# Nanobody design against YhcF

The target is YhcF, a GntR-family DNA-binding transcriptional regulator from Clostridium.

Target sequence: MNLELKNFEFNDKESIYLQIIELIKKSIALGELKSGDKLPSVREMSTALGVNPNTLQRAYGELERLGITYTKRGMGSFVNETDDSADSLKEDMVYDIARKFLKEMKSMGIEKREAIKIIKELEEE

Starting nanobody, numbered sequentially along the chain: QVQLQESGGGLVQAGGSLRLSCAASGFPLFYALYGWYRQAPGKEREFVAWINSVDNTNYADSVKGRFTISRDNAKNTVYLQMNSLKPEDTAVYYCARYGVSTDDEDAYWGQGTQVTVSS

Predicted complex (target, then binder):
Amino acid sequence: MNLELKNFEFNDKESIYLQIIELIKKSIALGELKSGDKLPSVREMSTALGVNPNTLQRAYGELERLGITYTKRGMGSFVNETDDSADSLKEDMVYDIARKFLKEMKSMGIEKREAIKIIKELEEE
Amino acid sequence: QVQLQESGGGLVQAGGSLRLSCAASGFPLFYALYGWYRQAPGKEREFVAWINSVDNTNYADSVKGRFTISRDNAKNTVYLQMNSLKPEDTAVYYCARYGVSTDDEDAYWGQGTQVTVSS
Repeated sequence: MNLELKNFEFNDKESIYLQIIELIKKSIALGELKSGDKLPSVREMSTALGVNPNTLQRAYGELERLGITYTKRGMGSFVNETDDSADSLKEDMVYDIARKFLKEMKSMGIEKREAIKIIKELEEE
Repeated sequence: QVQLQESGGGLVQAGGSLRLSCAASGFPLFYALYGWYRQAPGKEREFVAWINSVDNTNYADSVKGRFTISRDNAKNTVYLQMNSLKPEDTAVYYCARYGVSTDDEDAYWGQGTQVTVSS
């Protein structure tokens, strides 16, 4: 059982299927799900997360459309077989985090240059 | 920020061919899905084709067998090869990128390129 599945809590602000996608992407990026590993079945995930199977099917479908996973008919869903899947996902997720940070700073009137200055102050630990 | 720039549109006779290009700039998103959409005057924008990070593709029924989407990762460019063009294919063609962003439904769009197919 993936430890992150047991500790995961949904928030009320974002759609459930997107949070499931994020959870699986994090598990791959952290190496808890490895290239070629089988994802939990929809039934297993529904039980573990308390989520409607249709929502899980939607999340799994989107992961496949993006090329993060693939499906073997009758055998389930699997992490794509590229050797650097975890590194590629981590890079994508890191860029998304940085983009959201800058978006939020801009909404508070703080442009990129000042945001970088703030980050440099934090790194002087 | 991602920017998409379409090119290759123009005027062509029915039965002819055009190749559209969509050059992407900005930083990489390895698990991105790129699509082509089109909008004729007075109609809603409609899906044409998409390609994902592992080169799986999908096509609207109206273009299957005539259009081919492909990508060149070295050039960060996505192509739409349009063969056997019909007057009904006349539209503005848009390139779009859908990524893994948790903002979802935020696609980056190009400005569009006009394709006109004459009889």

All structures and binding outcomes here come from computation, and none has been measured.

## CDR1 and the target's Asp92 helix

Round 1 makes the mutation F30H in CDR1, where Phe30 rests against target Ser88 and forms a backbone hydrogen bond to target Asp92. Predicted binding is about the same, so the starting design remains the current lead. His30 keeps both contacts, packs against target Glu91 and Asp92, and hydrogen-bonds to Glu91. The new bond may gain little over the bonds these groups would make with water.

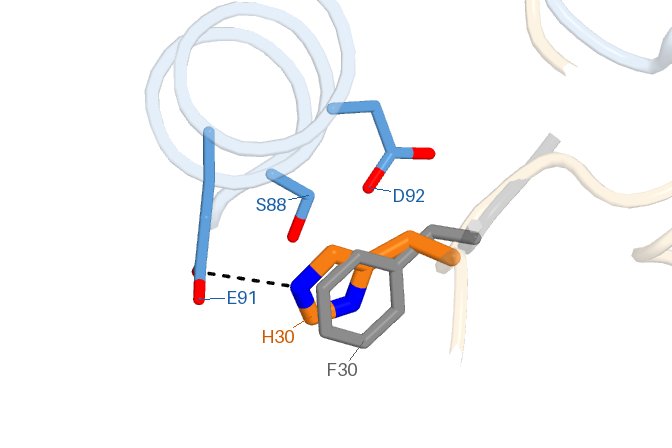
F30H beside target Ser88, Glu91 and Asp92, with the old side chain gray, the new one orange and target residues blue. Each close-up shows one of several predicted models, with close polar atoms joined by dashes; the discussion ignores those that don't recur across predictions.

Round 2 combines L29Q, Y31F and D103F. In CDR1, Leu29 touches target Asp92, while Tyr31 lies against target Gly67, Ile68, Ser88 and Leu89. In CDR3, Asp103 forms salt bridges with target Arg99 and Lys103. The set makes little difference to predicted binding and is dropped. Gln29 adds a hydrogen bond to target Asp96, Phe31 keeps the tyrosine's contacts, and Phe103 lies along target Arg99, Lys100 and Lys103. Packing on these long side chains may offset the lost salt bridges.

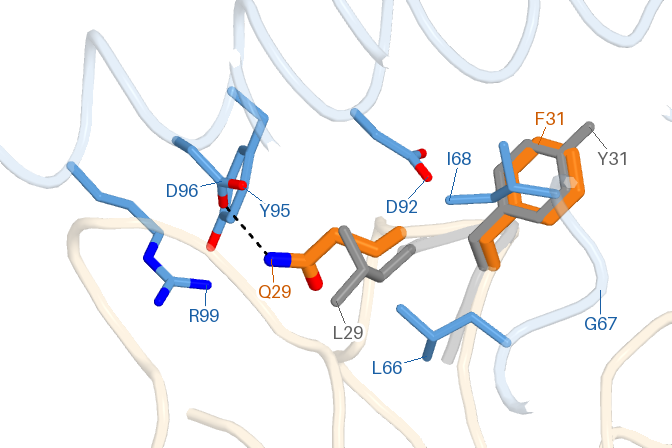
Y31F and L29Q with target residues including Gly67, Ile68, Asp92 and Asp96.

## CDR3 and the surface around target Lys25 and Arg99

Y108R, in round 3, replaces a CDR3 tyrosine that only grazes target Arg99. Binding is predicted to stay level, and the current lead stands. Arg108 puts a positive charge near that same arginine, but the position is probably too peripheral for repulsion to matter much.

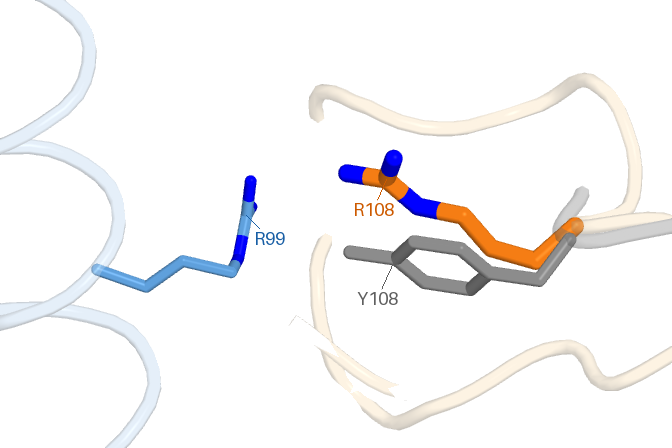
Y108R next to target Arg99.

Round 4 tests V100I. Binder Val100 packs against target Lys25 and Leu66, and its backbone hydrogen-bonds to Lys25. The mutation is predicted neither to improve nor to impair binding, and is not kept. Ile100 retains the backbone bond but meets target Leu89, Asp92 and Met93 in a shifted pose. Binder Asp106 gains a salt bridge to target Arg99 while CDR2 loses contacts with target Leu66, which suggests an even trade.

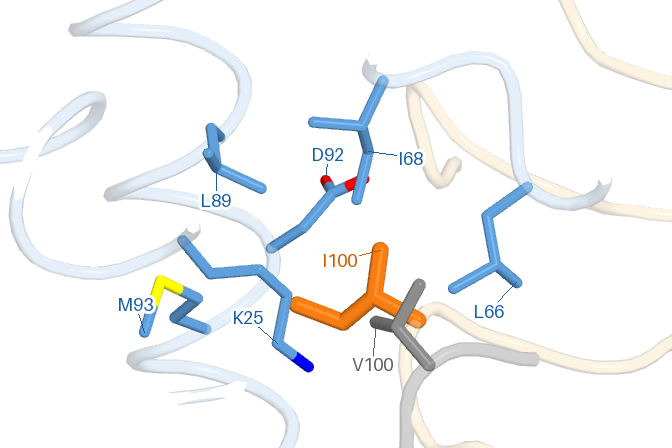
V100I among target Lys25, Leu66, Leu89, Asp92 and Met93.

Round 5 brings together V54T, V100M and D103W. Val54 in CDR2 only brushes target Gly67 and Asn80, Val100 sits on target Lys25 and Leu66, and Asp103 pairs with target Arg99 and Lys103. With no clear change in predicted binding, the current lead stays. Thr54 settles against target Gly67, and Met100 against target Tyr17 and Leu66. Trp103 hydrogen-bonds to target Asp96 and covers the basic patch of Arg99, Lys100 and Lys103. An aromatic ring may again substitute for charge pairing, though its effect is not isolated.

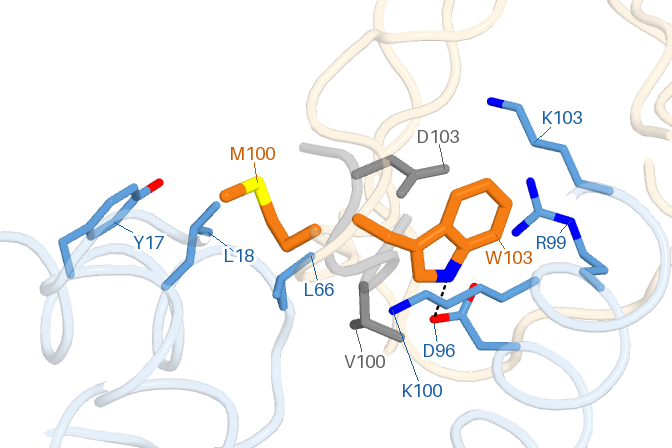
V100M and D103W with target residues including Tyr17, Leu66, Asp96, Arg99 and Lys103.

## The target's Arg65 region and the middle of CDR3

Round 6 introduces L33K, Y98F and D103Q. Binder Leu33 leans on target Arg65, Tyr98 lightly touches target Leu66, and Asp103 holds its salt bridges. Together the mutations are predicted to impair binding severely, and they are discarded. The variant cannot be placed reliably on the target, so its contacts are unknown. A lysine facing target Arg65 and the loss of the salt bridges are both plausible causes, but no single mutation can be blamed.

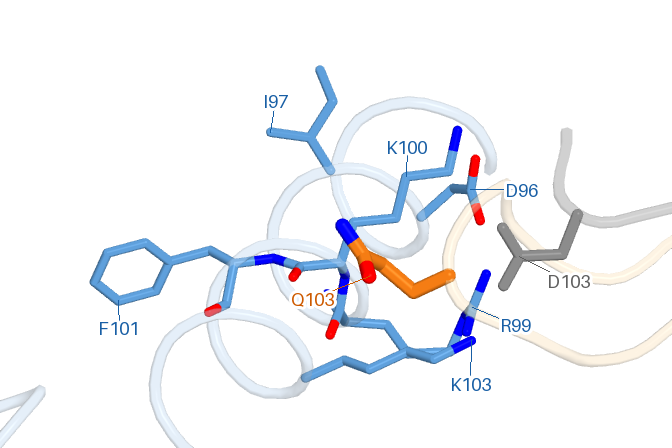
D103Q near target Asp96, Arg99, Lys100 and Lys103, with the variant overlaid on the earlier design's pose.

In round 7, T102D changes a binder threonine that touches target Glu22 and hydrogen-bonds to target Lys100. This is predicted to impair binding, so Thr102 stays. Asp102 does form a salt bridge with Lys100, but no longer packs against Glu22. A negative charge near that acidic target residue may cost more than the bridge returns.

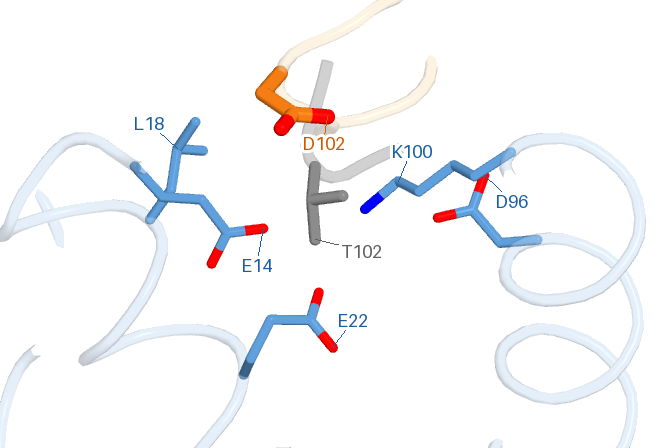
T102D with target Glu14, Leu18, Glu22, Asp96 and Lys100.

Round 8 tries T102Y on the same threonine between target Glu22 and Lys100. Predicted binding hardly moves, and the mutation is left behind. Tyr102 instead contacts the hydrophobic target residues Leu18, Ile21 and Leu66, which probably makes up for the contacts it gives up.

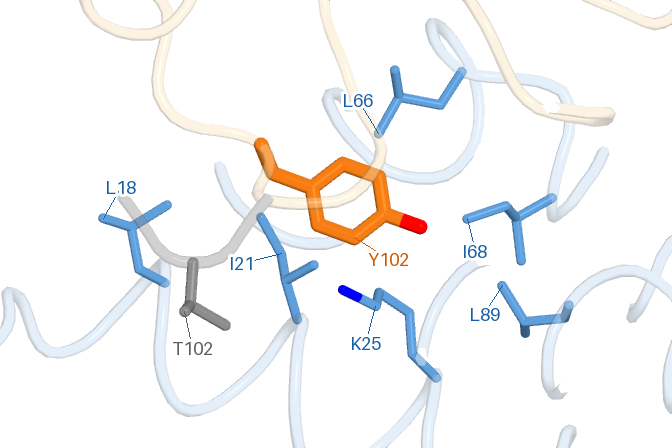
T102Y near target Leu18, Ile21 and Leu66, with the old binder overlaid on the new pose.

Round 9 makes N52W in CDR2. Asn52 fits against target Arg65 and Leu66 and hydrogen-bonds to the Arg65 backbone. The mutation is predicted to impair binding greatly and is rejected. No dependable pose emerges. Tryptophan is probably too bulky for a site so close to the target's main chain, and unlikely to reproduce the amide's hydrogen bond.

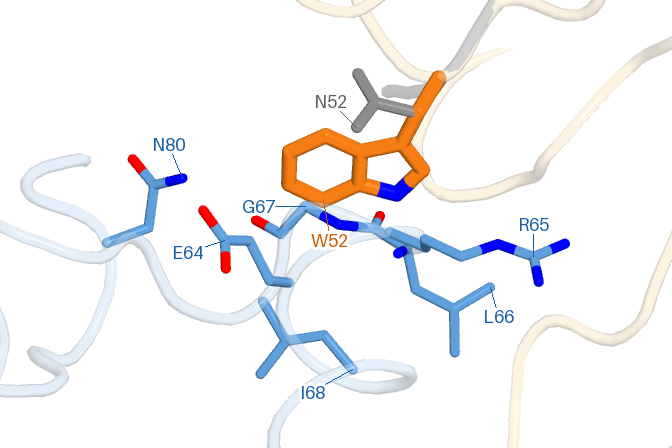
N52W beside target Glu64, Arg65 and Leu66, with the variant overlaid on the earlier design's pose.

S101G, in round 10, removes a binder side chain that hydrogen-bonds to target Asp96. Binding is predicted to be essentially unchanged, and the starting design is still the current lead. Gly101 only skims target Leu18, while binder Asp106 picks up a salt bridge to target Arg99. The serine's bond appears to be replaceable.

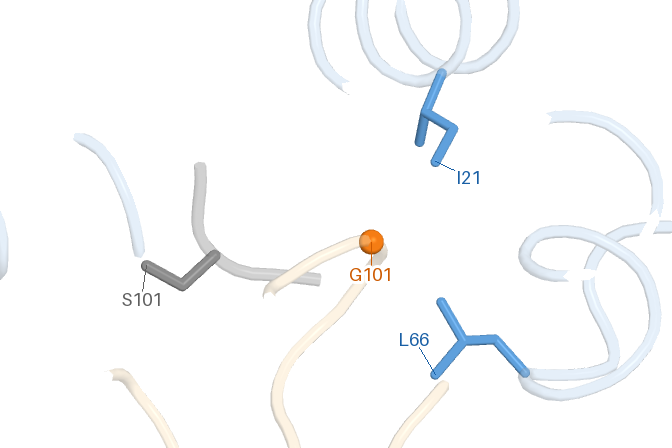
S101G with target Ile21 and Leu66, with the old binder overlaid on the new pose.

Round 11 tests G99Y at a CDR3 glycine that has only faint contact with target Leu66. The mutation is predicted to improve binding greatly, and this variant becomes the current lead. Tyr99 hydrogen-bonds to target Lys25 and packs against target Asp92 and Asp96. Its binder neighbor Tyr98 gains packing and a hydrogen bond with target Glu62. The ring may fill empty space between target helices, and replacing a flexible glycine may also steady the loop.

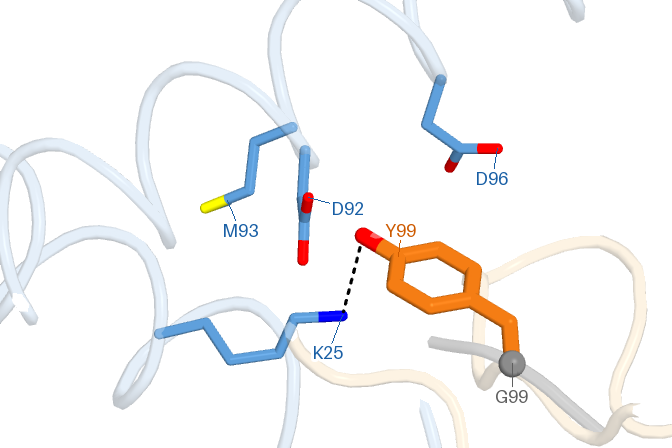
G99Y among target Lys25, Asp92, Met93 and Asp96.

Round 12 adds L29Q, T102G and D103L to the Tyr99 design. Here binder Leu29 touches target Asp92 and Tyr95, Thr102 hydrogen-bonds to target Glu14 and Lys100, and Asp103 bridges to target Arg99 and Lys103. The combination is predicted to impair binding and is not carried forward. The pose shifts, taking Gly102 and Leu103 away from the basic patch, with the leucine landing on target Leu18. Gln29 keeps the same neighbors, but binder Phe27 loses target Glu91 and Tyr95. Losing polar anchors in CDR3 could account for the decline.

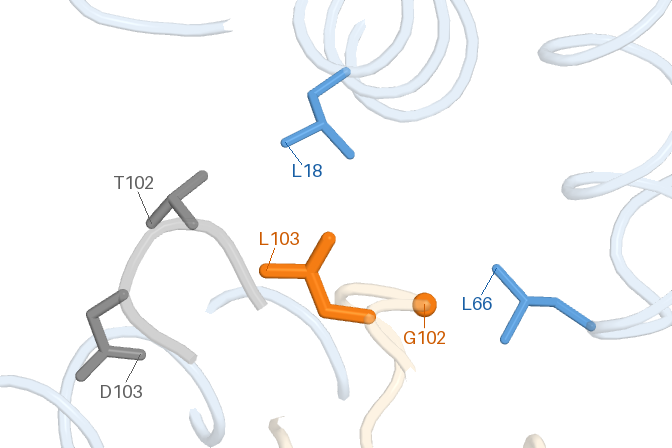
T102G and D103L with target Leu18 and Leu66, with the old binder overlaid on the new pose.

Round 13 takes D103L alone, replacing the aspartate that pairs with target Arg99 and Lys103 and rests on Lys100. By itself it is also predicted to impair binding, so the current lead holds. Leu103 touches target Glu14 and Lys100, and binder Thr102 loses its hydrogen bonds to both. New salt bridges from binder Asp104 and Asp106 to target Arg99 apparently fail to compensate. Leucine may fall short because it offers neither the charge nor the broad coverage of the basic patch seen with the aromatic residues.

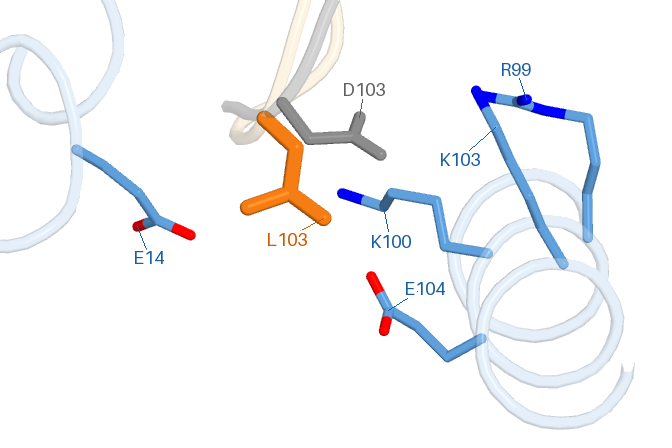
D103L with target Glu14, Arg99, Lys100, Lys103 and Glu104.

## The CDR loops around target Leu66 and Asp96

Round 14 combines S53A, T102S and D104G. Binder Ser53 hydrogen-bonds to the backbone of target Leu66, Thr102 contacts target Glu14, Glu22 and Lys100, and Asp104 has no consistent partner. The set is predicted to improve binding, and all three mutations join Tyr99 in the current lead. Ser102 bonds to target Asp96 through both side chain and backbone, while Ala53 and Gly104 scarcely reach the target. Binder Glu105 gains a hydrogen bond to target Tyr17. On the other hand, Tyr99 loses its packing on target Asp92 and Asp96, and binder Asp103 approaches the like-charged Asp96. CDR3 may have found a better overall fit, but the individual contributions cannot be separated.

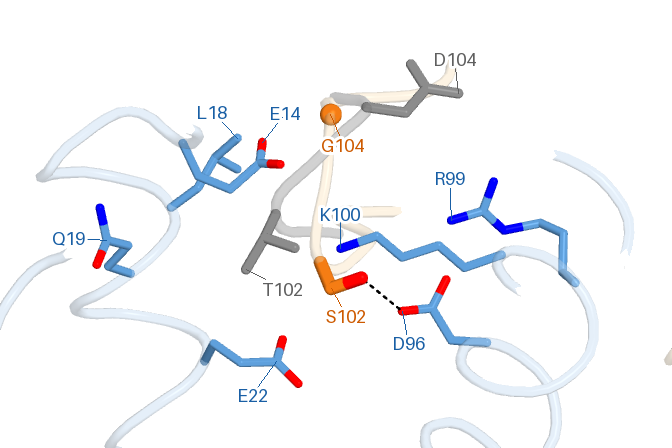
T102S and D104G with target residues including Glu14, Leu18, Glu22, Asp96 and Lys100.

Round 15 tests Y31F alone. Binder Tyr31 sits against target Gly67, Ile68, Ser85, Ser88 and Leu89, with a backbone hydrogen bond to Asp92. Predicted binding is much the same, and the tyrosine is retained. Phe31 preserves all these contacts except Ser88, suggesting that the ring and backbone matter more than the hydroxyl.

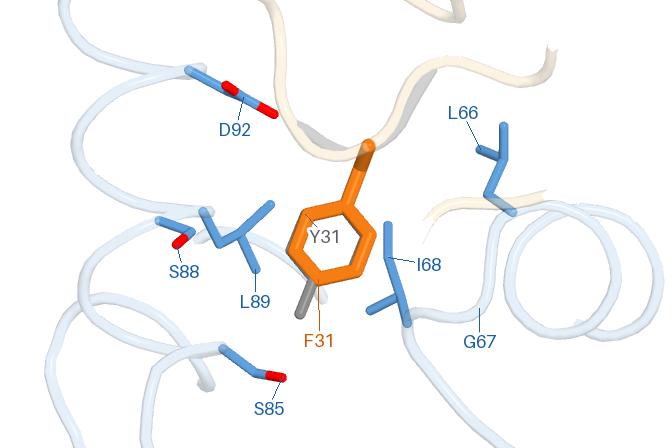
Y31F among target Gly67, Ile68, Ser85, Ser88, Leu89 and Asp92.

## The whole interface

The best design comes from round 14 and carries S53A, G99Y, T102S and D104G. Together these are predicted to improve binding greatly over the start.

Final sequence: QVQLQESGGGLVQAGGSLRLSCAASGFPLFYALYGWYRQAPGKEREFVAWINAVDNTNYADSVKGRFTISRDNAKNTVYLQMNSLKPEDTAVYYCARYYVSSDGEDAYWGQGTQVTVSS

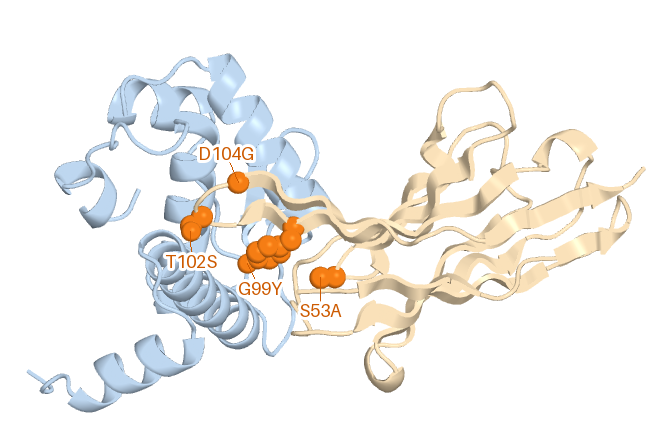
The final complex, with the target pale blue, the binder pale orange and side chains that differ from the start as orange spheres.

In CDR1, the predictions favor nonpolar and aromatic side chains along the target helix from Ser85 to Tyr95, with the backbone of binder positions 30 and 31 bonded to target Asp92. Histidine is tolerated at 30 and phenylalanine at 31. Around target Arg65 and Leu66, the favored design uses Leu33 and Trp50 for packing and the compact Asn52 for a hydrogen bond to the target's backbone.

In CDR3, the clearest preference is tyrosine over glycine at 99, although its final contacts do not explain the gain. Binder Tyr98 and Val100 cover target Glu62 and Leu66, and the Val100 backbone bonds to target Lys25. The predictions also favor an uncharged residue at 102, with serine supported only together with Ala53 and Gly104. Acidic side chains suit the positions that face basic ones: binder Asp103 meets target Arg99 and Lys103, and binder Glu105 meets target Arg58.

The modelled outcomes argue against tryptophan at binder position 52, aspartate at 102, leucine at 103, and the combination of L33K, Y98F and D103Q.